The target is a bacterial methionine--tRNA ligase, or possibly one domain of it.

Target sequence: MTHNSEPLAATPQPQPDTTETPLITFDDFQNIQLKVAQIIHAEKIPDTDKLLKLTIQLGNEQRTLVAGIALSYLPENLINRYIIIVANLKPAKLRGVTSQGMLLAAKDENGLSLLTIDRPVTSGSSIG

Starting nanobody, numbered sequentially along the chain: EVQLVESGGGLVQAGGSLRLSCVASGITIKDRTMAWYRQPPGNERDWVATINSEGTFYADSVKGRFTVSRDNAKNTLYLQMNSLEPEDTATYYCWDAQTKIWGQGTLVTVSS

Computed backbone of the complex, before any changes:
Amino acid sequence: MTHNSEPLAATPQPQPDTTETPLITFDDFQNIQLKVAQIIHAEKIPDTDKLLKLTIQLGNEQRTLVAGIALSYLPENLINRYIIIVANLKPAKLRGVTSQGMLLAAKDENGLSLLTIDRPVTSGSSIG
Amino acid sequence: EVQLVESGGGLVQAGGSLRLSCVASGITIKDRTMAWYRQPPGNERDWVATINSEGTFYADSVKGRFTVSRDNAKNTLYLQMNSLEPEDTATYYCWDAQTKIWGQGTLVTVSS
Repeated sequence: MTHNSEPLAATPQPQPDTTETPLITFDDFQNIQLKVAQIIHAEKIPDTDKLLKLTIQLGNEQRTLVAGIALSYLPENLINRYIIIVANLKPAKLRGVTSQGMLLAAKDENGLSLLTIDRPVTSGSSIG
Repeated sequence: EVQLVESGGGLVQAGGSLRLSCVASGITIKDRTMAWYRQPPGNERDWVATINSEGTFYADSVKGRFTVSRDNAKNTLYLQMNSLEPEDTATYYCWDAQTKIWGQGTLVTVSS
């Protein structure tokens, strides 16, 4: 009597269709601080293809972000641009650089597009 | 037609101070985003300081020692450099963010 001890070949699981996502509460949303920031300086992180080190103004504060946008944006074309950030993420260290937030970008088949302001507002402005 | 002309560089001993000037013509510097960069010998150009309409911003290596400012009446951007270290030895460049024009640079040499 022989037992087939090998598992059946894994069937590719269909990715769930995400036409309906779980709802969040207003309090859940309020835990995320979205802020307007301005890029003061941008430079490529050495020995990476995708990472930029961004120096940003957030109101009266200066911060550093690490962002994976180098394939879509040249550093010199980012200076003075306004971006939207998550300002209250716990810091993360990436390639020796501490990132103090996360910028927001949209993505499609053509690449990344930074979220920005439509009309002038000051750096550090709230987003609701 | 836009020109940025830096001056004030020179030889200084460690611990010393210098003030660099950048005289602009062809633009009015009031409220513009302008910056200082430096290029150490044999190295890439590094960001030093930026001034915009809202404030001043500094690379970590110079924070607390360098101050960027401007005199709108003289159309001149300044970099006050205090507590200079040998690692500050570089050619210093003024830059205007809107036009992306660079100055010709002024050499600062800090000896130990």

Everything said here about structures and binding outcomes comes from computation, not from measurement.

The first trial makes the substitution K30S in the nanobody's CDR1, and predicted binding is unchanged. Neither the long, charged lysine nor the small serine holds a steady contact with the target, so the position appears to lie outside the interface. The starting sequence remains the working design.

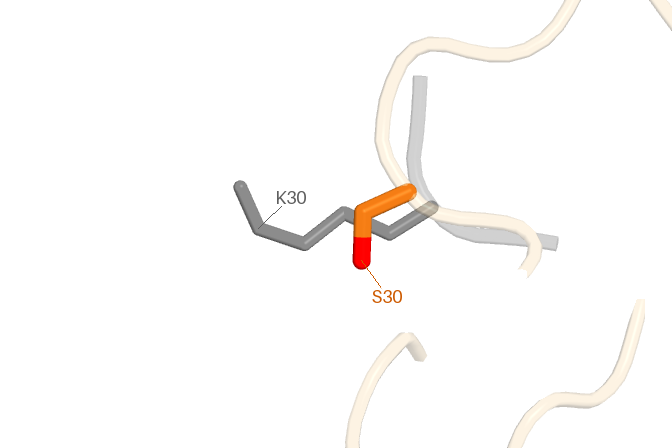
The K30S site, with no target residue near enough to draw; close-ups show the old side chain in gray, the new one in orange and target residues in blue. Dashes in these pictures mark polar contacts in a single prediction; the text counts only contacts that most of the models share.

With Y58F, in CDR2, the design ranks about level. The binder's Tyr58 hydrogen-bonds to the target's Gln62 through its backbone, and Phe58 does the same. A main-chain bond has no need of the ring hydroxyl, which probably explains why its removal matters so little. The substitution is not adopted here.

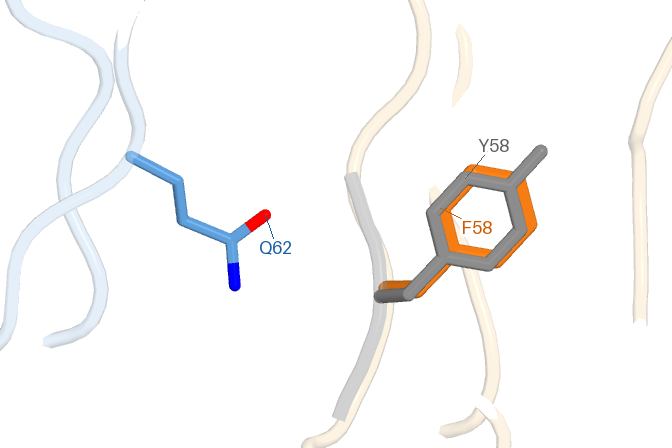
Y58F beside the target's Gln62.

F57W enlarges the neighboring CDR2 side chain, and the predicted effect is neutral. The binder's Phe57 lies against the target's Ile40, Gln57 and Gln62, all on strands, where a flat ring can cover both the isoleucine and the methylene groups of the glutamines. Tryptophan preserves this packing and also reaches the target's Asn60. There seems to be room for the larger ring but no reward for it, and Phe57 stays.

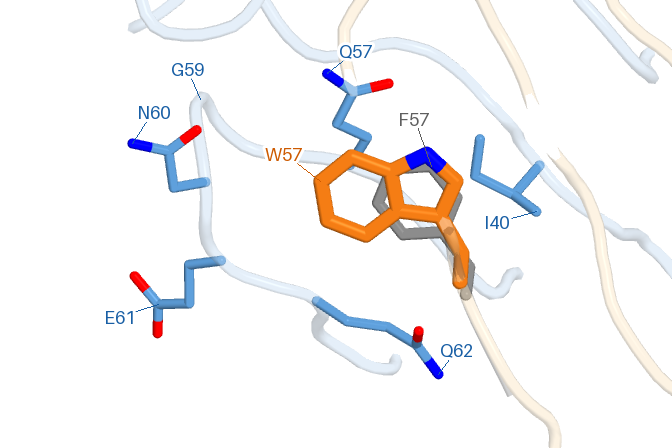
F57W with target residues Ile40, Gln57, Gly59, Asn60, Glu61 and Gln62.

The next trial combines N52R and F57P, both in CDR2, and the variant ranks far lower. In the working design, Asn52 hydrogen-bonds to the target's Gln57, a residue that the Phe57 ring also touches. The variant cannot be placed on the target with confidence, so its contacts are unknown. Arginine may be too long for the site, and proline both removes the ring and constrains the backbone, but their effects cannot be separated. Both are discarded.

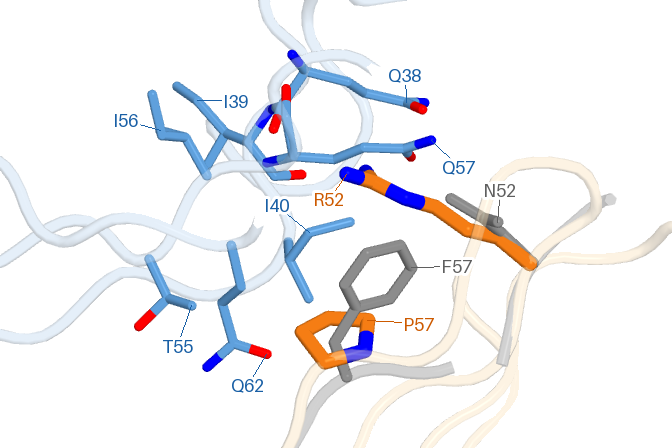
N52R and F57P laid onto the earlier design's pose, near target residues including Gln38, Ile40, Gln57 and Gln62.

W95P, in CDR3, has a negative predicted effect. The binder's Trp95 rests on Ile79, a hydrophobic residue in a target loop, whereas proline finds no lasting partner. Elsewhere, the binder's Thr33 loses its hydrogen bond and packing with the target's Asn80, and framework Tyr37 stops packing on the target's His41. A salt bridge appears between the binder's Asp60 and the target's Lys53, but evidently does not make up the difference. Trp95 is retained.

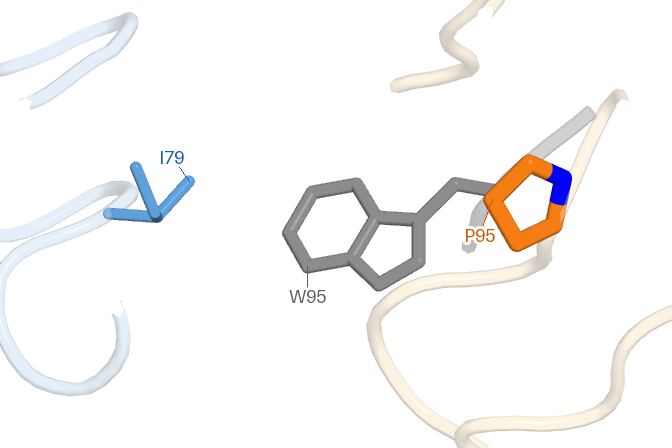
W95P next to the target's Ile79.

W95S, at the same position, is inferior by the score. Serine also fails to engage the target's Ile79, and the packing of the binder's Tyr37 on His41 again disappears. Since serine lacks proline's backbone restrictions, the likelier common cause is the loss of the large nonpolar surface that covers Ile79. The working design is unaltered.

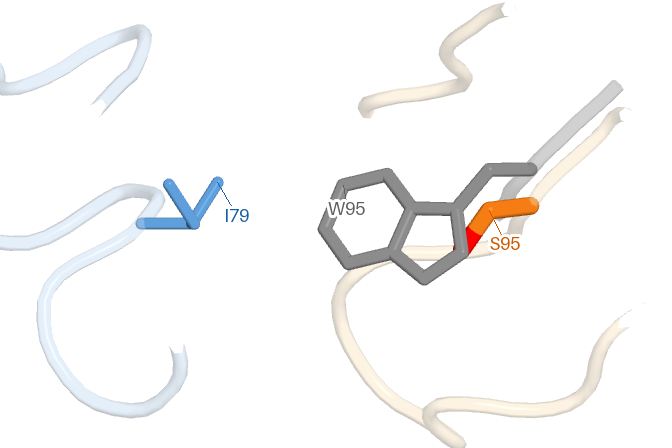
W95S next to the target's Ile79.

F57Y adds a hydroxyl to the CDR2 ring, and predicted binding is sharply reduced. Tyrosine still packs on the target's Ile40, Gln57 and Gln62, and even adds a hydrogen bond to Gln57, so the contacts do not account for the drop. A hydroxyl at the ring tip may be costly to strip of water, though that is conjecture. An extra hydrogen bond is no guarantee of improvement, and the substitution is dropped.

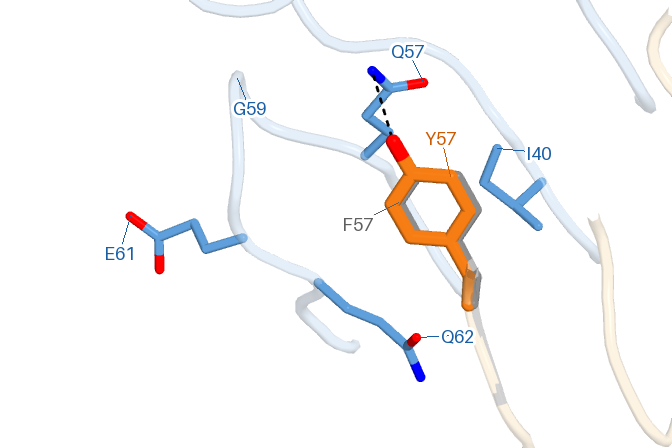
F57Y with target residues Ile40, Gln57, Gly59, Glu61 and Gln62.

When N52G and Y58A are made together in CDR2, the result is far inferior by the score, and no reliable binding arrangement emerges. Glycine has no side chain to replace the bond from Asn52 to the target's Gln57. Alanine could in principle keep the backbone bond to the target's Gln62, but the lost ring may have helped hold that stretch of the binder in shape. Either change or both could be responsible, and neither is kept.

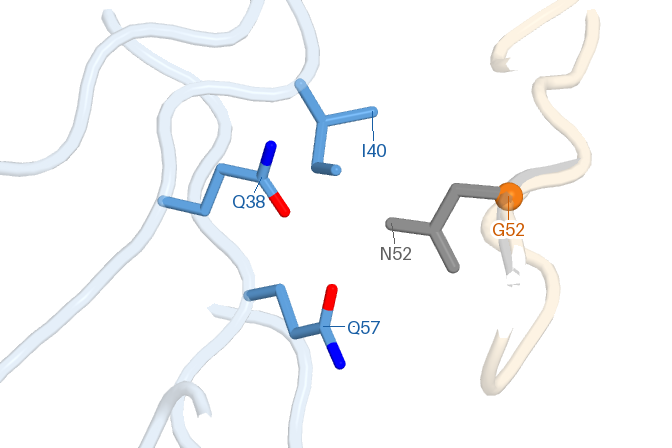
N52G laid onto the earlier design's pose, with the target's Gln38, Ile40 and Gln57.

The CDR2 pair T50M and F57T has a strongly negative predicted effect. The binder's Thr50 and Phe57 both press on the target's Ile40, and with both replaced the model settles on no trustworthy complex. Methionine might crowd a space that suits threonine, while threonine at 57 offers much less surface than a ring. The trial cannot apportion the damage, and the working design stands.

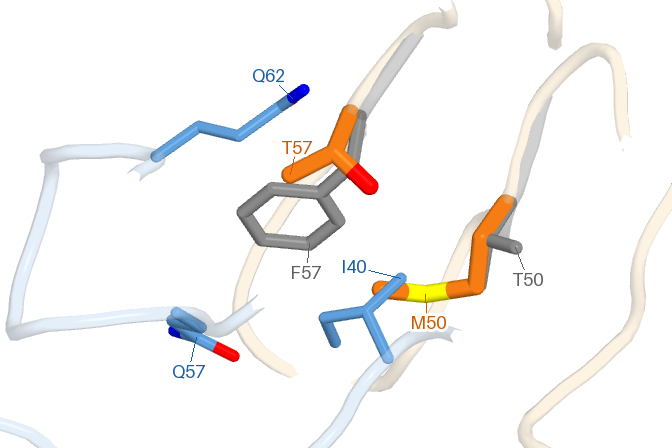
T50M and F57T laid onto the earlier design's pose, with the target's Ile40, Gln57 and Gln62.

F57N, made alone, ranks far lower. A small polar amide takes the place of the ring that spans the target's Ile40, Gln57 and Gln62, and the nanobody's position becomes uncertain. Changing this residue alone is thus enough to unsettle the modelled complex, plausibly because asparagine is poor cover for Ile40. Phe57 remains.

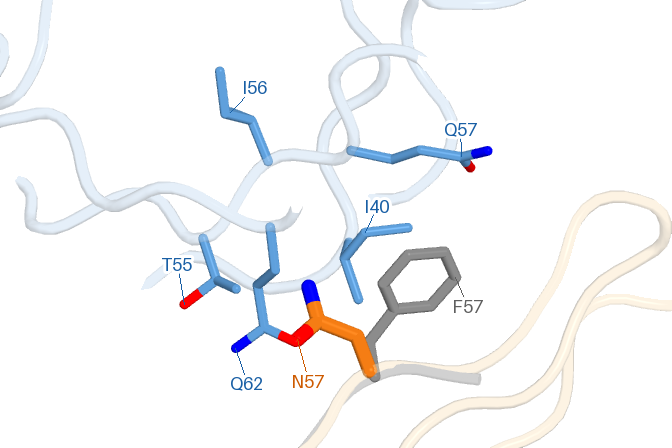
F57N laid onto the earlier design's pose, with the target's Ile40, Thr55, Ile56, Gln57 and Gln62.

After N52T, in CDR2, predicted binding is essentially unchanged. Threonine preserves asparagine's hydrogen bond to the target's Gln57 and also packs against that residue. The binder's Thr33 gains a hydrogen bond to the target's Gln38, and its Glu54 comes to rest on the target's Thr122, without any net benefit. Either compact polar side chain seems able to serve here, and Asn52 is left in place.

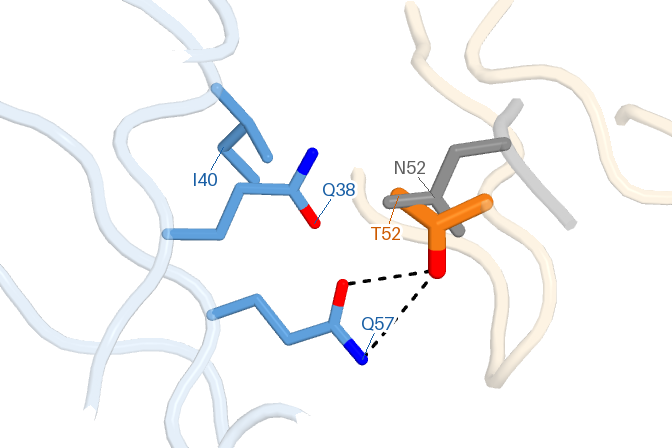
N52T with the target's Gln38, Ile40 and Gln57.

The predicted effect of E54S, also in CDR2, is negligible. Glutamate packs against the target's Gln57, while serine hydrogen-bonds to it, and the binder's Tyr37 loses its packing on the target's His41. The negative charge therefore looks dispensable, but serine brings no advantage and is not carried forward.

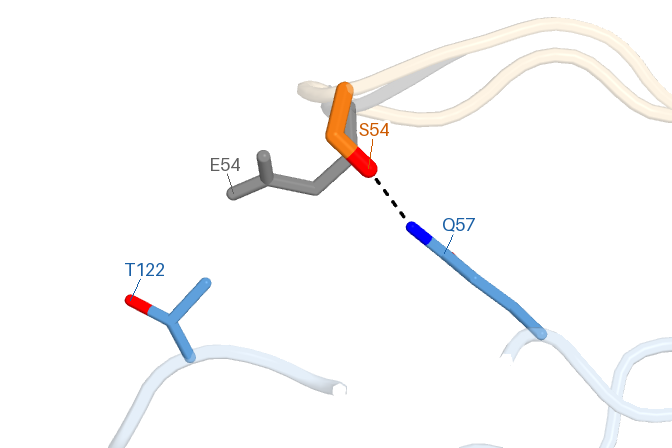
E54S with the target's Gln57 and Thr122.

A trial pairing Y58F in CDR2 with A97L in CDR3 ranks higher. Phe58 maintains the backbone bond to the target's Gln62. Where Ala97 only grazes the target's Asn80, the longer, branched leucine packs on both Asn80 and Ile79. Because Y58F alone is neutral, the leucine is the probable source of the gain, presumably by burying more nonpolar surface.

The binder's Asp60 also forms a salt bridge with the target's Lys53, while Thr33 gives up its bond and packing with Asn80 and Tyr37 its packing on His41. The same shifts accompany W95P, so they alone are unlikely to explain the improvement. Both substitutions enter the working design.

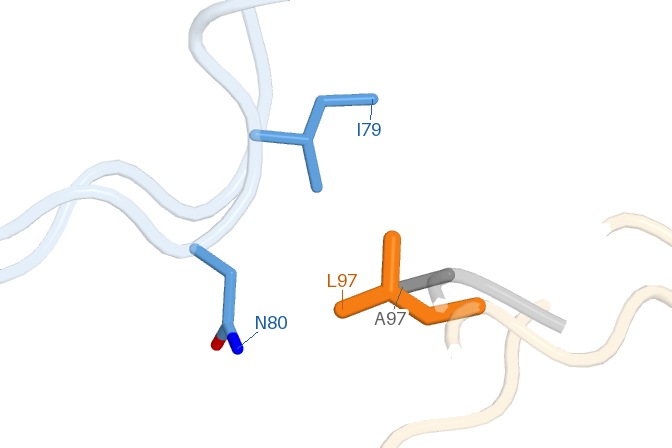
A97L with the target's Ile79 and Asn80.

On this new background, F57M greatly reduces predicted binding. The ring's packing on the target's Ile40, Gln57 and Gln62 gives way to a complex that cannot be modelled with confidence. Methionine is hydrophobic but flexible and narrow, which suggests that the site needs a broad, rigid face as well as nonpolar character. The working design keeps Phe57.

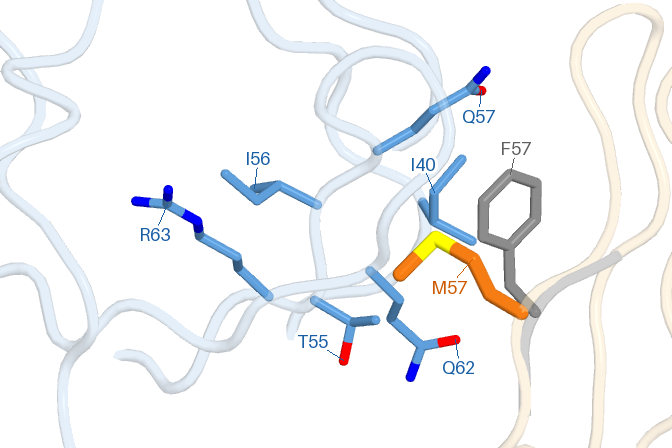
F57M laid onto the earlier design's pose, with the target's Ile40, Thr55, Ile56, Gln57, Gln62 and Arg63.

With E54T in CDR2, predicted binding is improved. In the current working design Glu54 already hydrogen-bonds to the target's Gln57, and threonine does likewise, so the contacts leave the gain unexplained. A short, branched side chain may make the bond with less loss of freedom. That would fit the neutral result for the unbranched serine, although serine was tried on the earlier background. Thr54 is carried forward.

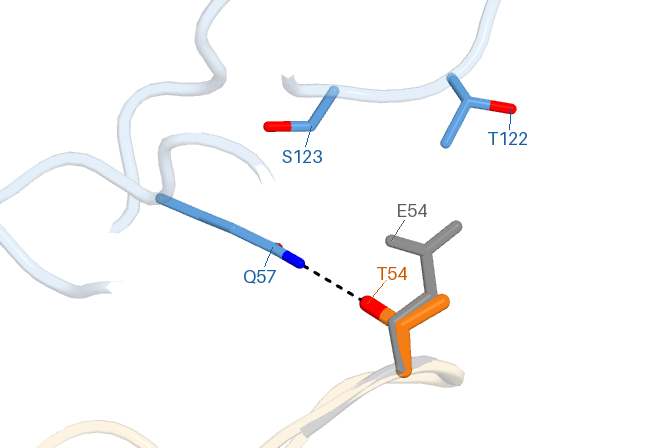
E54T with the target's Gln57, Thr122 and Ser123.

T33V, in CDR1, is superior by the score. By now the binder's Thr33 only brushes the target's Asn80, and valine does no more, so no new contact accounts for the result. Valine has nearly the same shape with a methyl in place of the hydroxyl, which may suit a position that no longer hydrogen-bonds to Asn80. Val33 joins the working design.

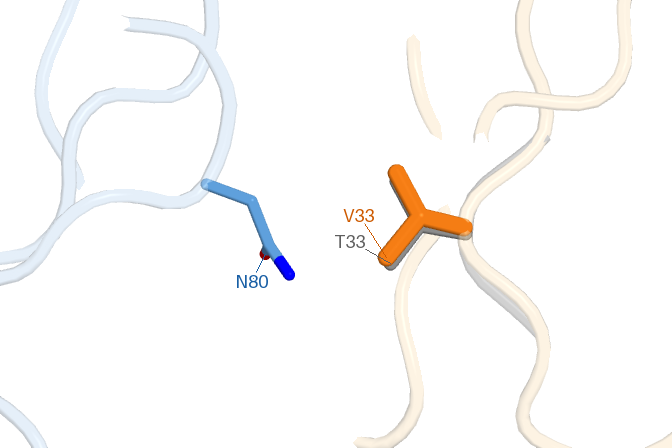
T33V beside the target's Asn80.

The best design overall carries T33V, E54T, Y58F and A97L. It ranks far above the starting nanobody, and its interface is predicted with confidence.

Final sequence: EVQLVESGGGLVQAGGSLRLSCVASGITIKDRVMAWYRQPPGNERDWVATINSTGTFFADSVKGRFTVSRDNAKNTLYLQMNSLEPEDTATYYCWDLQTKIWGQGTLVTVSS

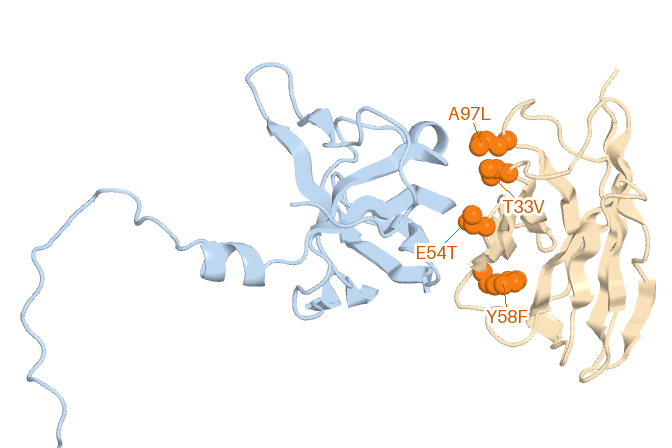
The whole final complex, with the target in pale blue, the binder in pale orange and the side chains that differ from the start as orange spheres.

The predictions favor a binder that covers the target's strand surface around Ile40, Gln57 and Gln62 with a broad, largely nonpolar ring at position 57. Phenylalanine serves, and tryptophan does about as well. Beside it, Thr50 packs on Ile40, and compact polar side chains hydrogen-bond to Gln57: asparagine or threonine at 52, and threonine at 54. Position 58 binds Gln62 through its backbone and accepts either phenylalanine or tyrosine. From the framework, Trp47 lies on the target's His41 and Thr55 and Asp60 pairs with Lys53, though neither is tested by substitution.

At the target's Ile79 and Asn80, the predictions favor nonpolar side chains, with leucine at 97 and valine nearby at 33. Trp95 is worth keeping on the evidence of the starting background, although it is not among the final design's main contacts. The changes to avoid are tyrosine, asparagine or methionine at 57 and proline or serine at 95, along with the pairs N52R with F57P, N52G with Y58A, and T50M with F57T.